# A nanobody against PqqD, one variant at a time

The starting design was a 122-residue nanobody (VHH) modelled against PqqD, the Streptomyces peptide chaperone of pyrroloquinoline quinone biosynthesis. All structures and outcomes here came from prediction, and none from a bench experiment.

Target sequence, possibly a single domain: MTATVWRPALPPGGLLRTDAARGQEVLLLPERVVVLHGSARRVLELCDGQHTVDDITTQLTQQHPGSARAEDIAHFLTRLHAQGCLQ

Starting nanobody: QVQLQESGGGLVQAGGSLRLSCAVSGSQFRDLTIDWYRQAPGKQRELVASLSVSGSTNYADSVKGRFTITRDNAKNTVYLQMNSLKPEDTAVYYCHAALLISPAFRSTIAYWGQGTQVTVSS

The two are predicted to dock like this:
Amino acid sequence: MTATVWRPALPPGGLLRTDAARGQEVLLLPERVVVLHGSARRVLELCDGQHTVDDITTQLTQQHPGSARAEDIAHFLTRLHAQGCLQ
Amino acid sequence: QVQLQESGGGLVQAGGSLRLSCAVSGSQFRDLTIDWYRQAPGKQRELVASLSVSGSTNYADSVKGRFTITRDNAKNTVYLQMNSLKPEDTAVYYCHAALLISPAFRSTIAYWGQGTQVTVSS
């Protein structure tokens, strides 16, 4: 049995936006909004279907040592996937 | 996955009372912070009352002492009891819920109801 490695992607209709009126970064979805802070937007910018979770965590932790932990990134992605906010 | 349905709005005389209800569908009711917002014509939507997962409440200064937010876990419903209503309370009232996704990133999923009209006549 061959397992496919998860490569997170924004779902159809999902858009990363800056909500200037409220000073927030958001992932806009058809029926809901994910409110983002800190490096969360940067994590989702890498969710293009071409990066594994390991790729994303490695890239961000190398670029920003001490600002984001690999386990926090992985849990964030897993929680969003469980809620239908990522593919 | 979470849906919010407001009810209980209507027309009421100044000094009167209304109770708004926000029915929450889905299995995550106990994990939600539930808020009431309102939006009067030509104005921005403003926070009225908030109820945290831990049961802490917070109120806008303009409604303190008159409005009370409560939760009924058995019915998956949050109420806004509005007493001593004033014409200035006239607005569409919206239920809002937030589900914490990541404490580390302070990220939430936000859900909005469709709103219920409250009109307070003088």

Numbering runs sequentially along each chain rather than following an antibody scheme. The nanobody reached the target almost entirely through CDR3. Its Ile101 and Phe105 lay against the target's helices on either side of Phe76, while its Thr108 and Ala110 formed backbone hydrogen bonds with Val35 and Val33 of a target strand. From CDR1, Gln28 hydrogen-bonded to the target's Gln83.

Each variant was made from, and compared with, the best design up to that point, which I call the working design.

## The helical face

With aspartate in place of the binder's Ile101, computed binding went down sharply. Isoleucine had rested against the target's Phe76, Arg79 and Leu80, with a backbone hydrogen bond to Arg79. The variant had no reliable pose. Although a nearby arginine might seem a good partner for aspartate, putting a carboxylate against phenylalanine and leucine probably cost too much in lost hydration.

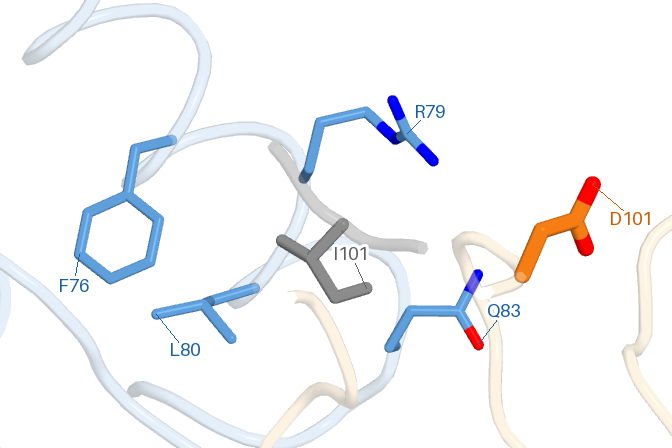
Aspartate (orange) in place of Ile101 (gray), overlaid on the earlier pose, with the target's Phe76, Arg79, Leu80 and Gln83 in blue. Here and below, any dashes link polar atoms that lie close in one sampled model; the description keeps to bonds found in a majority of the models.

Glycine in place of the binder's Phe105 was predicted to be strongly deleterious. The ring had sat among the target's Ser39, Ala40, Val43, Asp72, Ile73 and Phe76, and without it the nanobody could not be placed with confidence. Glycine presumably left that pocket empty and loosened the loop as well.

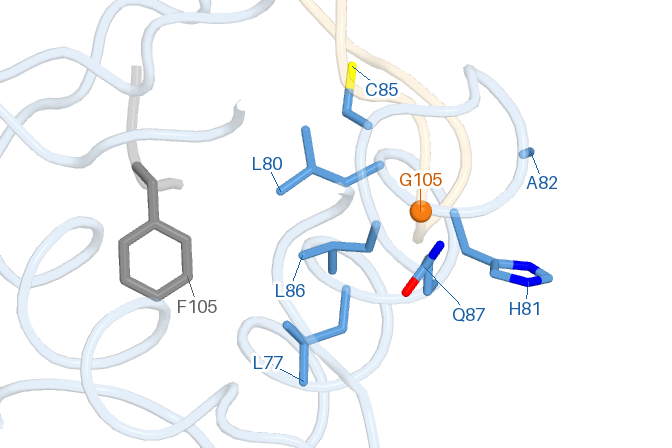
Glycine in place of Phe105, overlaid on the earlier pose, with target residues including Leu77, Leu80 and Cys85.

Threonine in place of Phe105, together with histidine in place of Arg106, sent computed binding far down. The binder's arginine had leaned on the target's His37, beside the ring's pocket, and the new pose was too uncertain to read. Threonine seems too small for that pocket, though the two swaps could not be separated.

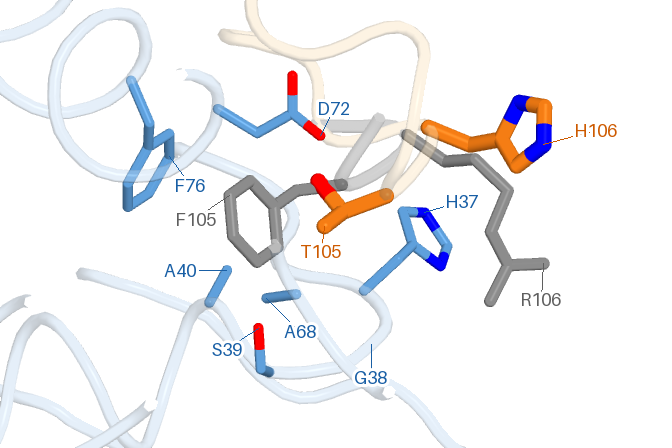
Threonine and histidine in place of Phe105 and Arg106, near the target's His37, Ser39, Ala40 and Phe76.

## Along the CDR3 loop

The next variant had asparagine in place of Ser102 and methionine in place of Ile109, and it was predicted to be highly deleterious. The binder's serine had touched the target's Phe76, and its isoleucine had nestled among the target's Arg32, Gln83 and Cys85. No dependable pose emerged. Asparagine may have crowded the ring, or flexible methionine may have suited the strand less well than branched isoleucine.

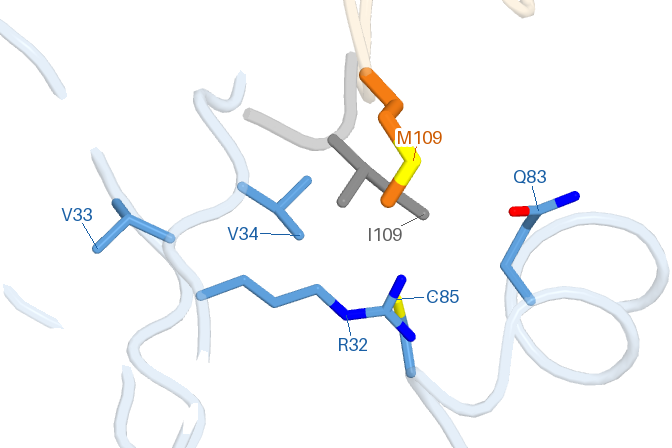
Methionine in place of Ile109, beside the target's Arg32, Val34, Gln83 and Cys85.

Computed binding also went down steeply with glycine in place of Ser107 and aspartate in place of Thr108. These binder residues had respectively touched the target's Phe76 and paired with the backbone of its Val35. The variant's placement was unreliable. Glycine and aspartate both favor strands poorly, so either could have weakened the pairing.

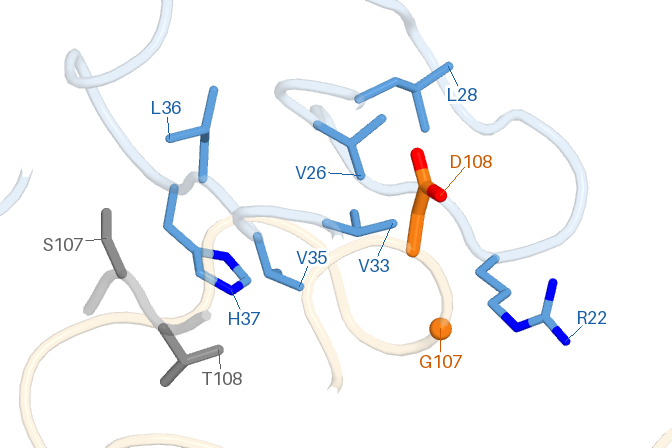
Glycine and aspartate in place of Ser107 and Thr108, overlaid on the earlier pose, with target residues including Val33, Val35 and His37.

Aspartate in place of Arg106, with proline in place of Ser107, was predicted to be very deleterious. The original binder residues had met the target's His37 and Phe76, whereas the variant found no convincing pose. One swap reversed a charge and the other restricted the backbone and removed its amide hydrogen, but their separate effects were unknown.

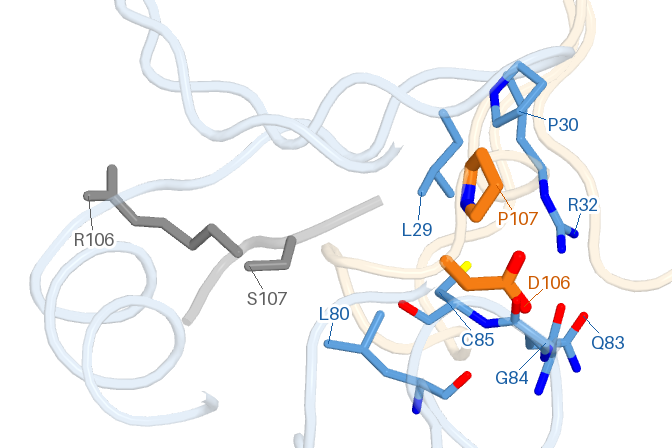
Aspartate and proline in place of Arg106 and Ser107, overlaid on the earlier pose, with target residues including Arg32, Leu80 and Gln83.

Lysine in place of the binder's Ile109, on its own, took computed binding down a long way. The fit against the target's Arg32, Gln83 and Cys85 gave way to an uncertain pose. A positive charge beside Arg32 was probably unwelcome. Like the earlier methionine, lysine also lacks isoleucine's compact, branched shape.

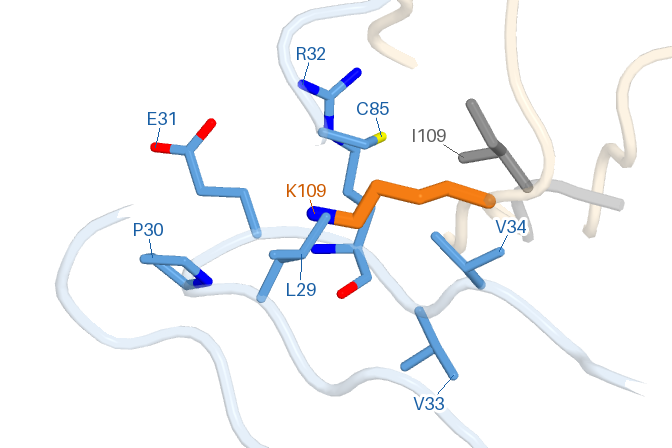
Lysine in place of Ile109, overlaid on the earlier pose, with target residues including Arg32, Val34 and Cys85.

Asparagine in place of Ser102 came up again, now with serine in place of Arg106, and computed binding went down heavily. No trustworthy contacts replaced those with the target's Phe76 and His37. Neither binder position had been changed alone, so the cause remained open, and the starting sequence was still the working design.

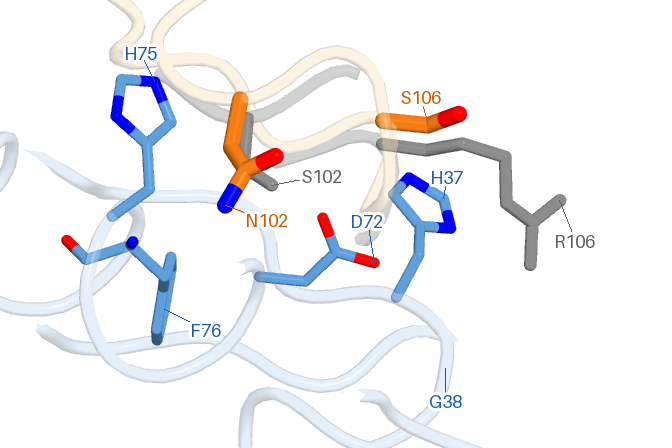
Asparagine and serine in place of Ser102 and Arg106, near the target's His37, Asp72, His75 and Phe76.

## CDR2 and the strand pairing

With proline in place of Val53 and glutamate in place of Ala110, computed binding went up. Position 53, in the binder's CDR2, had no consistent contact with the target before or after. Glu110 kept the backbone hydrogen bond to the target's Val33 and added side-chain contact with its Val35, while the binder's Ser107 gained a hydrogen bond to the Val35 backbone.

Glutamate's methylene groups can cover a valine while its charge stays in water, which may have helped. An indirect contribution from proline could not be excluded. Both swaps were carried into the working design.

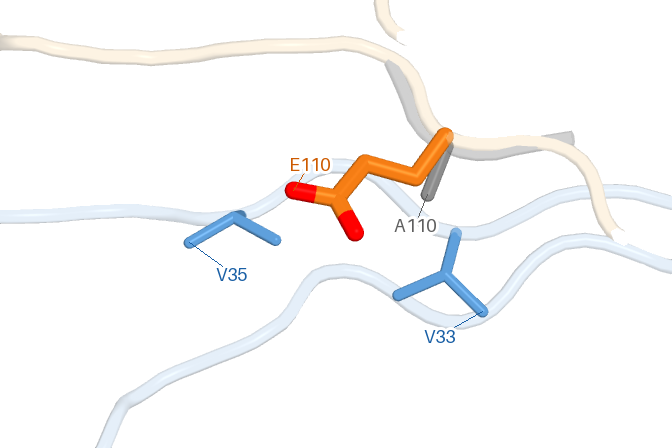
Glutamate in place of Ala110, beside the target's Val33 and Val35.

Glutamate in place of the binder's Thr108 was predicted to be severely deleterious. Threonine had paired with the backbone of the target's Val35, and the variant lacked a credible pose. Glutamate can form the same backbone bond, so the old contact did not explain the result. With the earlier aspartate, it suggested that negative charge suited this position poorly.

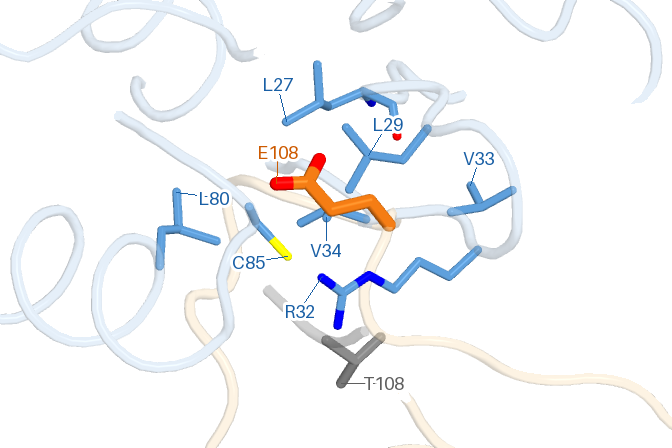
Glutamate in place of Thr108, overlaid on the earlier pose, with target residues including Arg32, Val33 and Val34.

## Either side of the target's Phe76

Isoleucine in place of Leu99, combined with alanine in place of Ile101, brought computed binding far down. The binder's Leu99 had lain against the target's Gln83, and its Ile101 against Phe76, Arg79 and Leu80. The variant could not be positioned reliably. Alanine probably covered too little of this patch, although the altered branching at 99 may also have mattered.

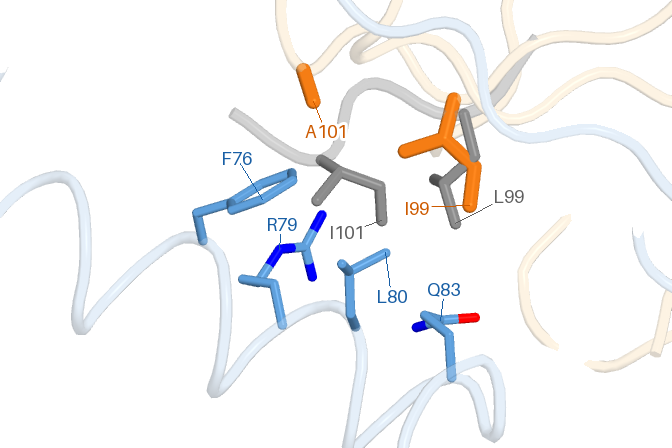
Isoleucine and alanine in place of Leu99 and Ile101, overlaid on the earlier pose, with the target's Phe76, Arg79, Leu80 and Gln83.

Serine in place of the binder's Ile101 was predicted to be strongly deleterious by itself. Again no firm pose survived the loss of isoleucine from the target's Phe76 and Leu80. Serine is uncharged, so charge alone could not account for the results here. What aspartate, alanine and serine all lack is hydrophobic bulk.

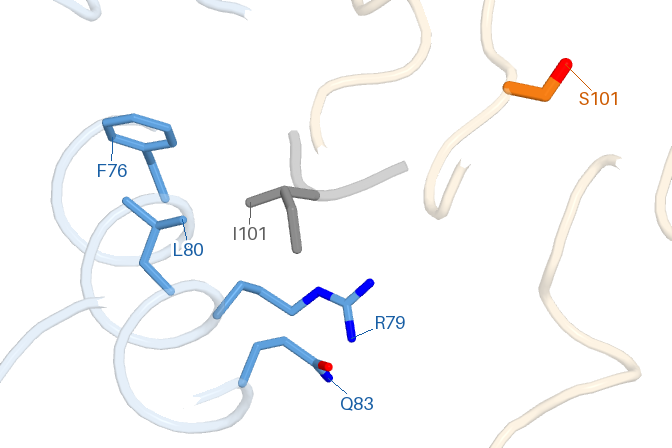
Serine in place of Ile101, overlaid on the earlier pose, with the target's Phe76, Arg79 and Leu80.

For histidine in place of the binder's Phe105, computed binding went down by a wide margin. In the working design, phenylalanine touched the target's Ser39, Ala40, Ala68, Asp72, Ile73 and Phe76. Histidine left the pose in doubt. Being aromatic was apparently not enough, perhaps because its ring is smaller and carries nitrogens that need hydrogen-bond partners.

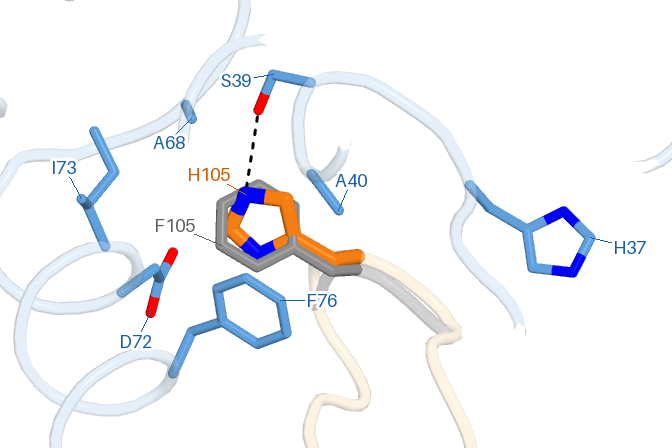
Histidine in place of Phe105, near the target's Ser39, Ala40, Ile73 and Phe76.

Valine in place of the binder's Phe105 was likewise predicted to be highly deleterious, and it gave no well-defined pose. Valine is nonpolar but probably too short to span the pocket from the target's Ala40 to Ile73 and Phe76. Size and shape seemed to matter along with hydrophobicity.

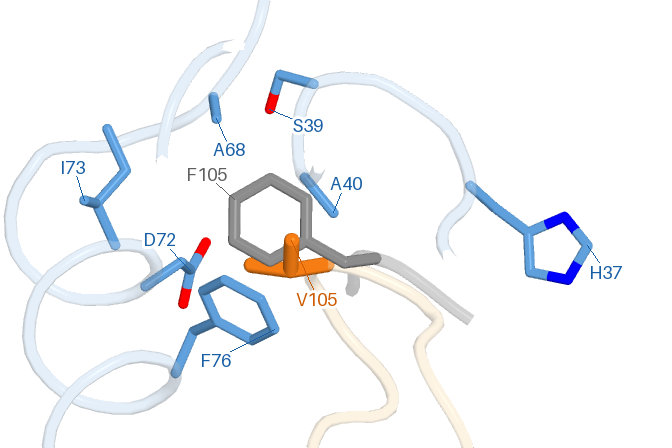
Valine in place of Phe105, near the target's Ala40, Ala68, Ile73 and Phe76.

## From the target's Val35 to Ala40

Tyrosine in place of the binder's Thr108 sent computed binding up sharply. Tyrosine kept the backbone hydrogen bond with the target's Val35 and also laid its side chain against that valine. The binder's Phe105 and Arg106 gained hydrogen bonds to the target's His37 through their backbones, while its Ser107 lost the bond to Val35. The binder's Gln1 traded a hydrogen bond to the target's Arg32 for one to the Glu31 backbone.

A broad, uncharged ring that favors strands plausibly covered the valine and steadied the pairing in a way the acidic residues could not. Tyr108 joined the working design.

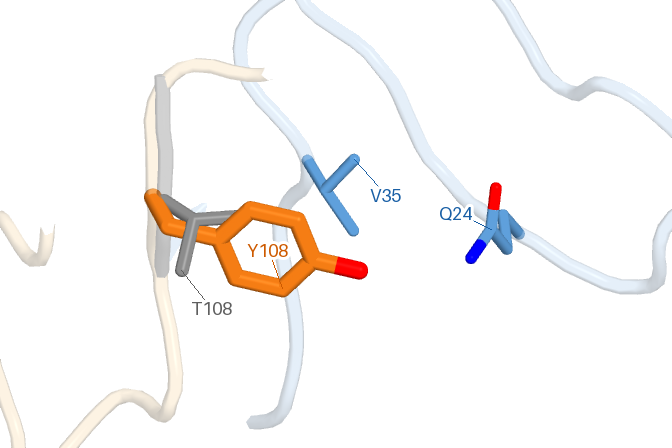
Tyrosine in place of Thr108, beside the target's Gln24 and Val35.

Glutamine in place of the binder's Phe105 was predicted to be markedly deleterious. This variant did have a readable pose. Glutamine hydrogen-bonded to the target's Ser39 and touched Ala40, but lost the ring's contacts with Ala68, Asp72, Ile73 and Phe76. The binder's bonds from positions 105 and 106 to the target's His37 also disappeared, as did its Gln1 bond to Glu31, although its Ser107 gained one to the His37 backbone. The new polar contacts apparently could not make up for an underfilled pocket.

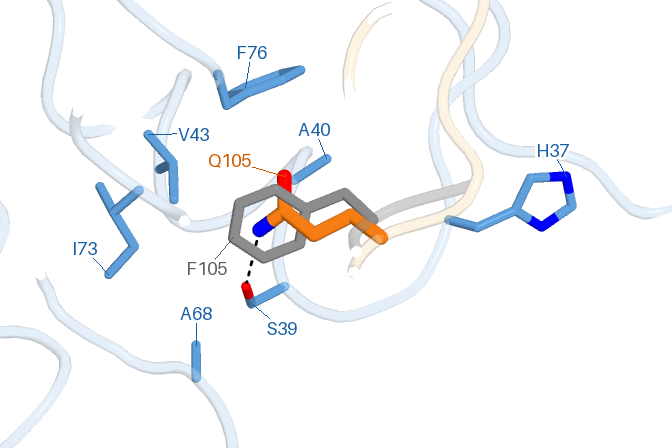
Glutamine in place of Phe105, near the target's His37, Ser39, Ala40 and Phe76.

With methionine in place of Ala104 and arginine in place of Tyr108, computed binding went down greatly. Locally, little changed: Met104 still touched the target's Asp72, and Arg108 kept both kinds of contact with the target's Val35. The binder's Phe105 lost its backbone bond to the target's His37, and its Gln1 let go of Glu31 and Arg32. Meanwhile, the binder's Ile101 regained a backbone bond to the target's Arg79, and its Phe105 reached Val43. These mixed shifts did not clearly explain so large a drop, and neither swap could be singled out.

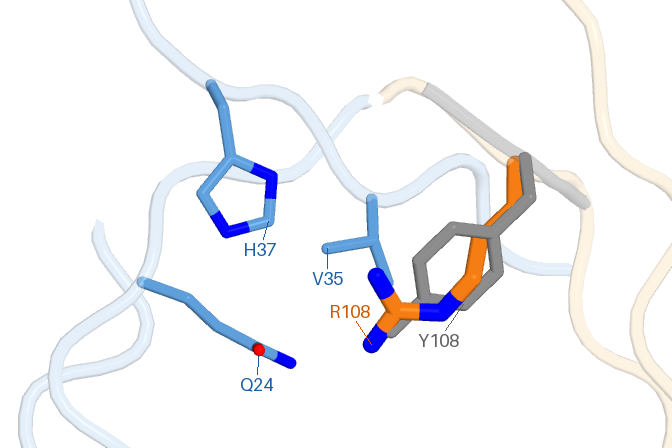
Arginine in place of Tyr108, beside the target's Gln24, Val35 and His37.

## What this target wants from a binder

The best design overall carried Pro53, Tyr108 and Glu110. Its computed binding was far above that of the start, and its interface was predicted with confidence.

Final nanobody: QVQLQESGGGLVQAGGSLRLSCAVSGSQFRDLTIDWYRQAPGKQRELVASLSPSGSTNYADSVKGRFTITRDNAKNTVYLQMNSLKPEDTAVYYCHAALLISPAFRSYIEYWGQGTQVTVSS

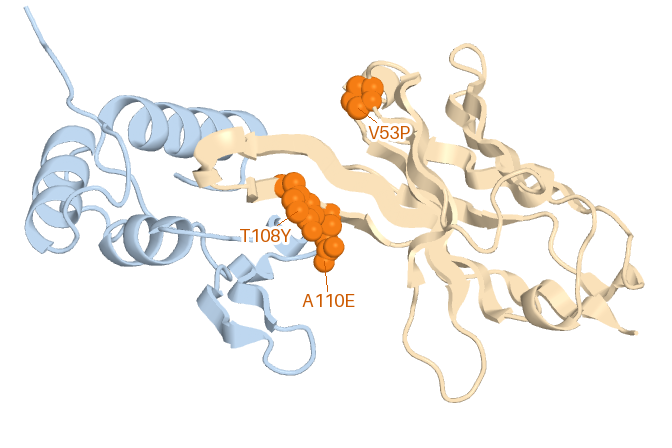
The final complex, with the target in pale blue, the binder in pale orange and the side chains that differ from the start as orange spheres.

The predictions favored a CDR3 that combined hydrophobic packing on the target's helices with backbone pairing along its strand. On the helices, they favored phenylalanine at binder position 105, filling the pocket by the target's Ala40, Ile73 and Phe76, and isoleucine at 101, covering Phe76 and Leu80. Every smaller or more polar replacement tried at these positions lowered computed binding.

Along the strand, they favored tyrosine at binder position 108 over the target's Val35, the only swap shown to help on its own, and isoleucine at 109 by the target's Arg32 and Cys85. Glutamate fitted at 110, forming a salt bridge with the target's Arg22 in the final model, though its benefit was never separated from that of Pro53.

The predictions argued against lysine at 109 and against charge at 108, most clearly glutamate. Binder positions 99, 102, 104, 106 and 107 were changed only in pairs, so keeping their original residues is a cautious default rather than an established requirement.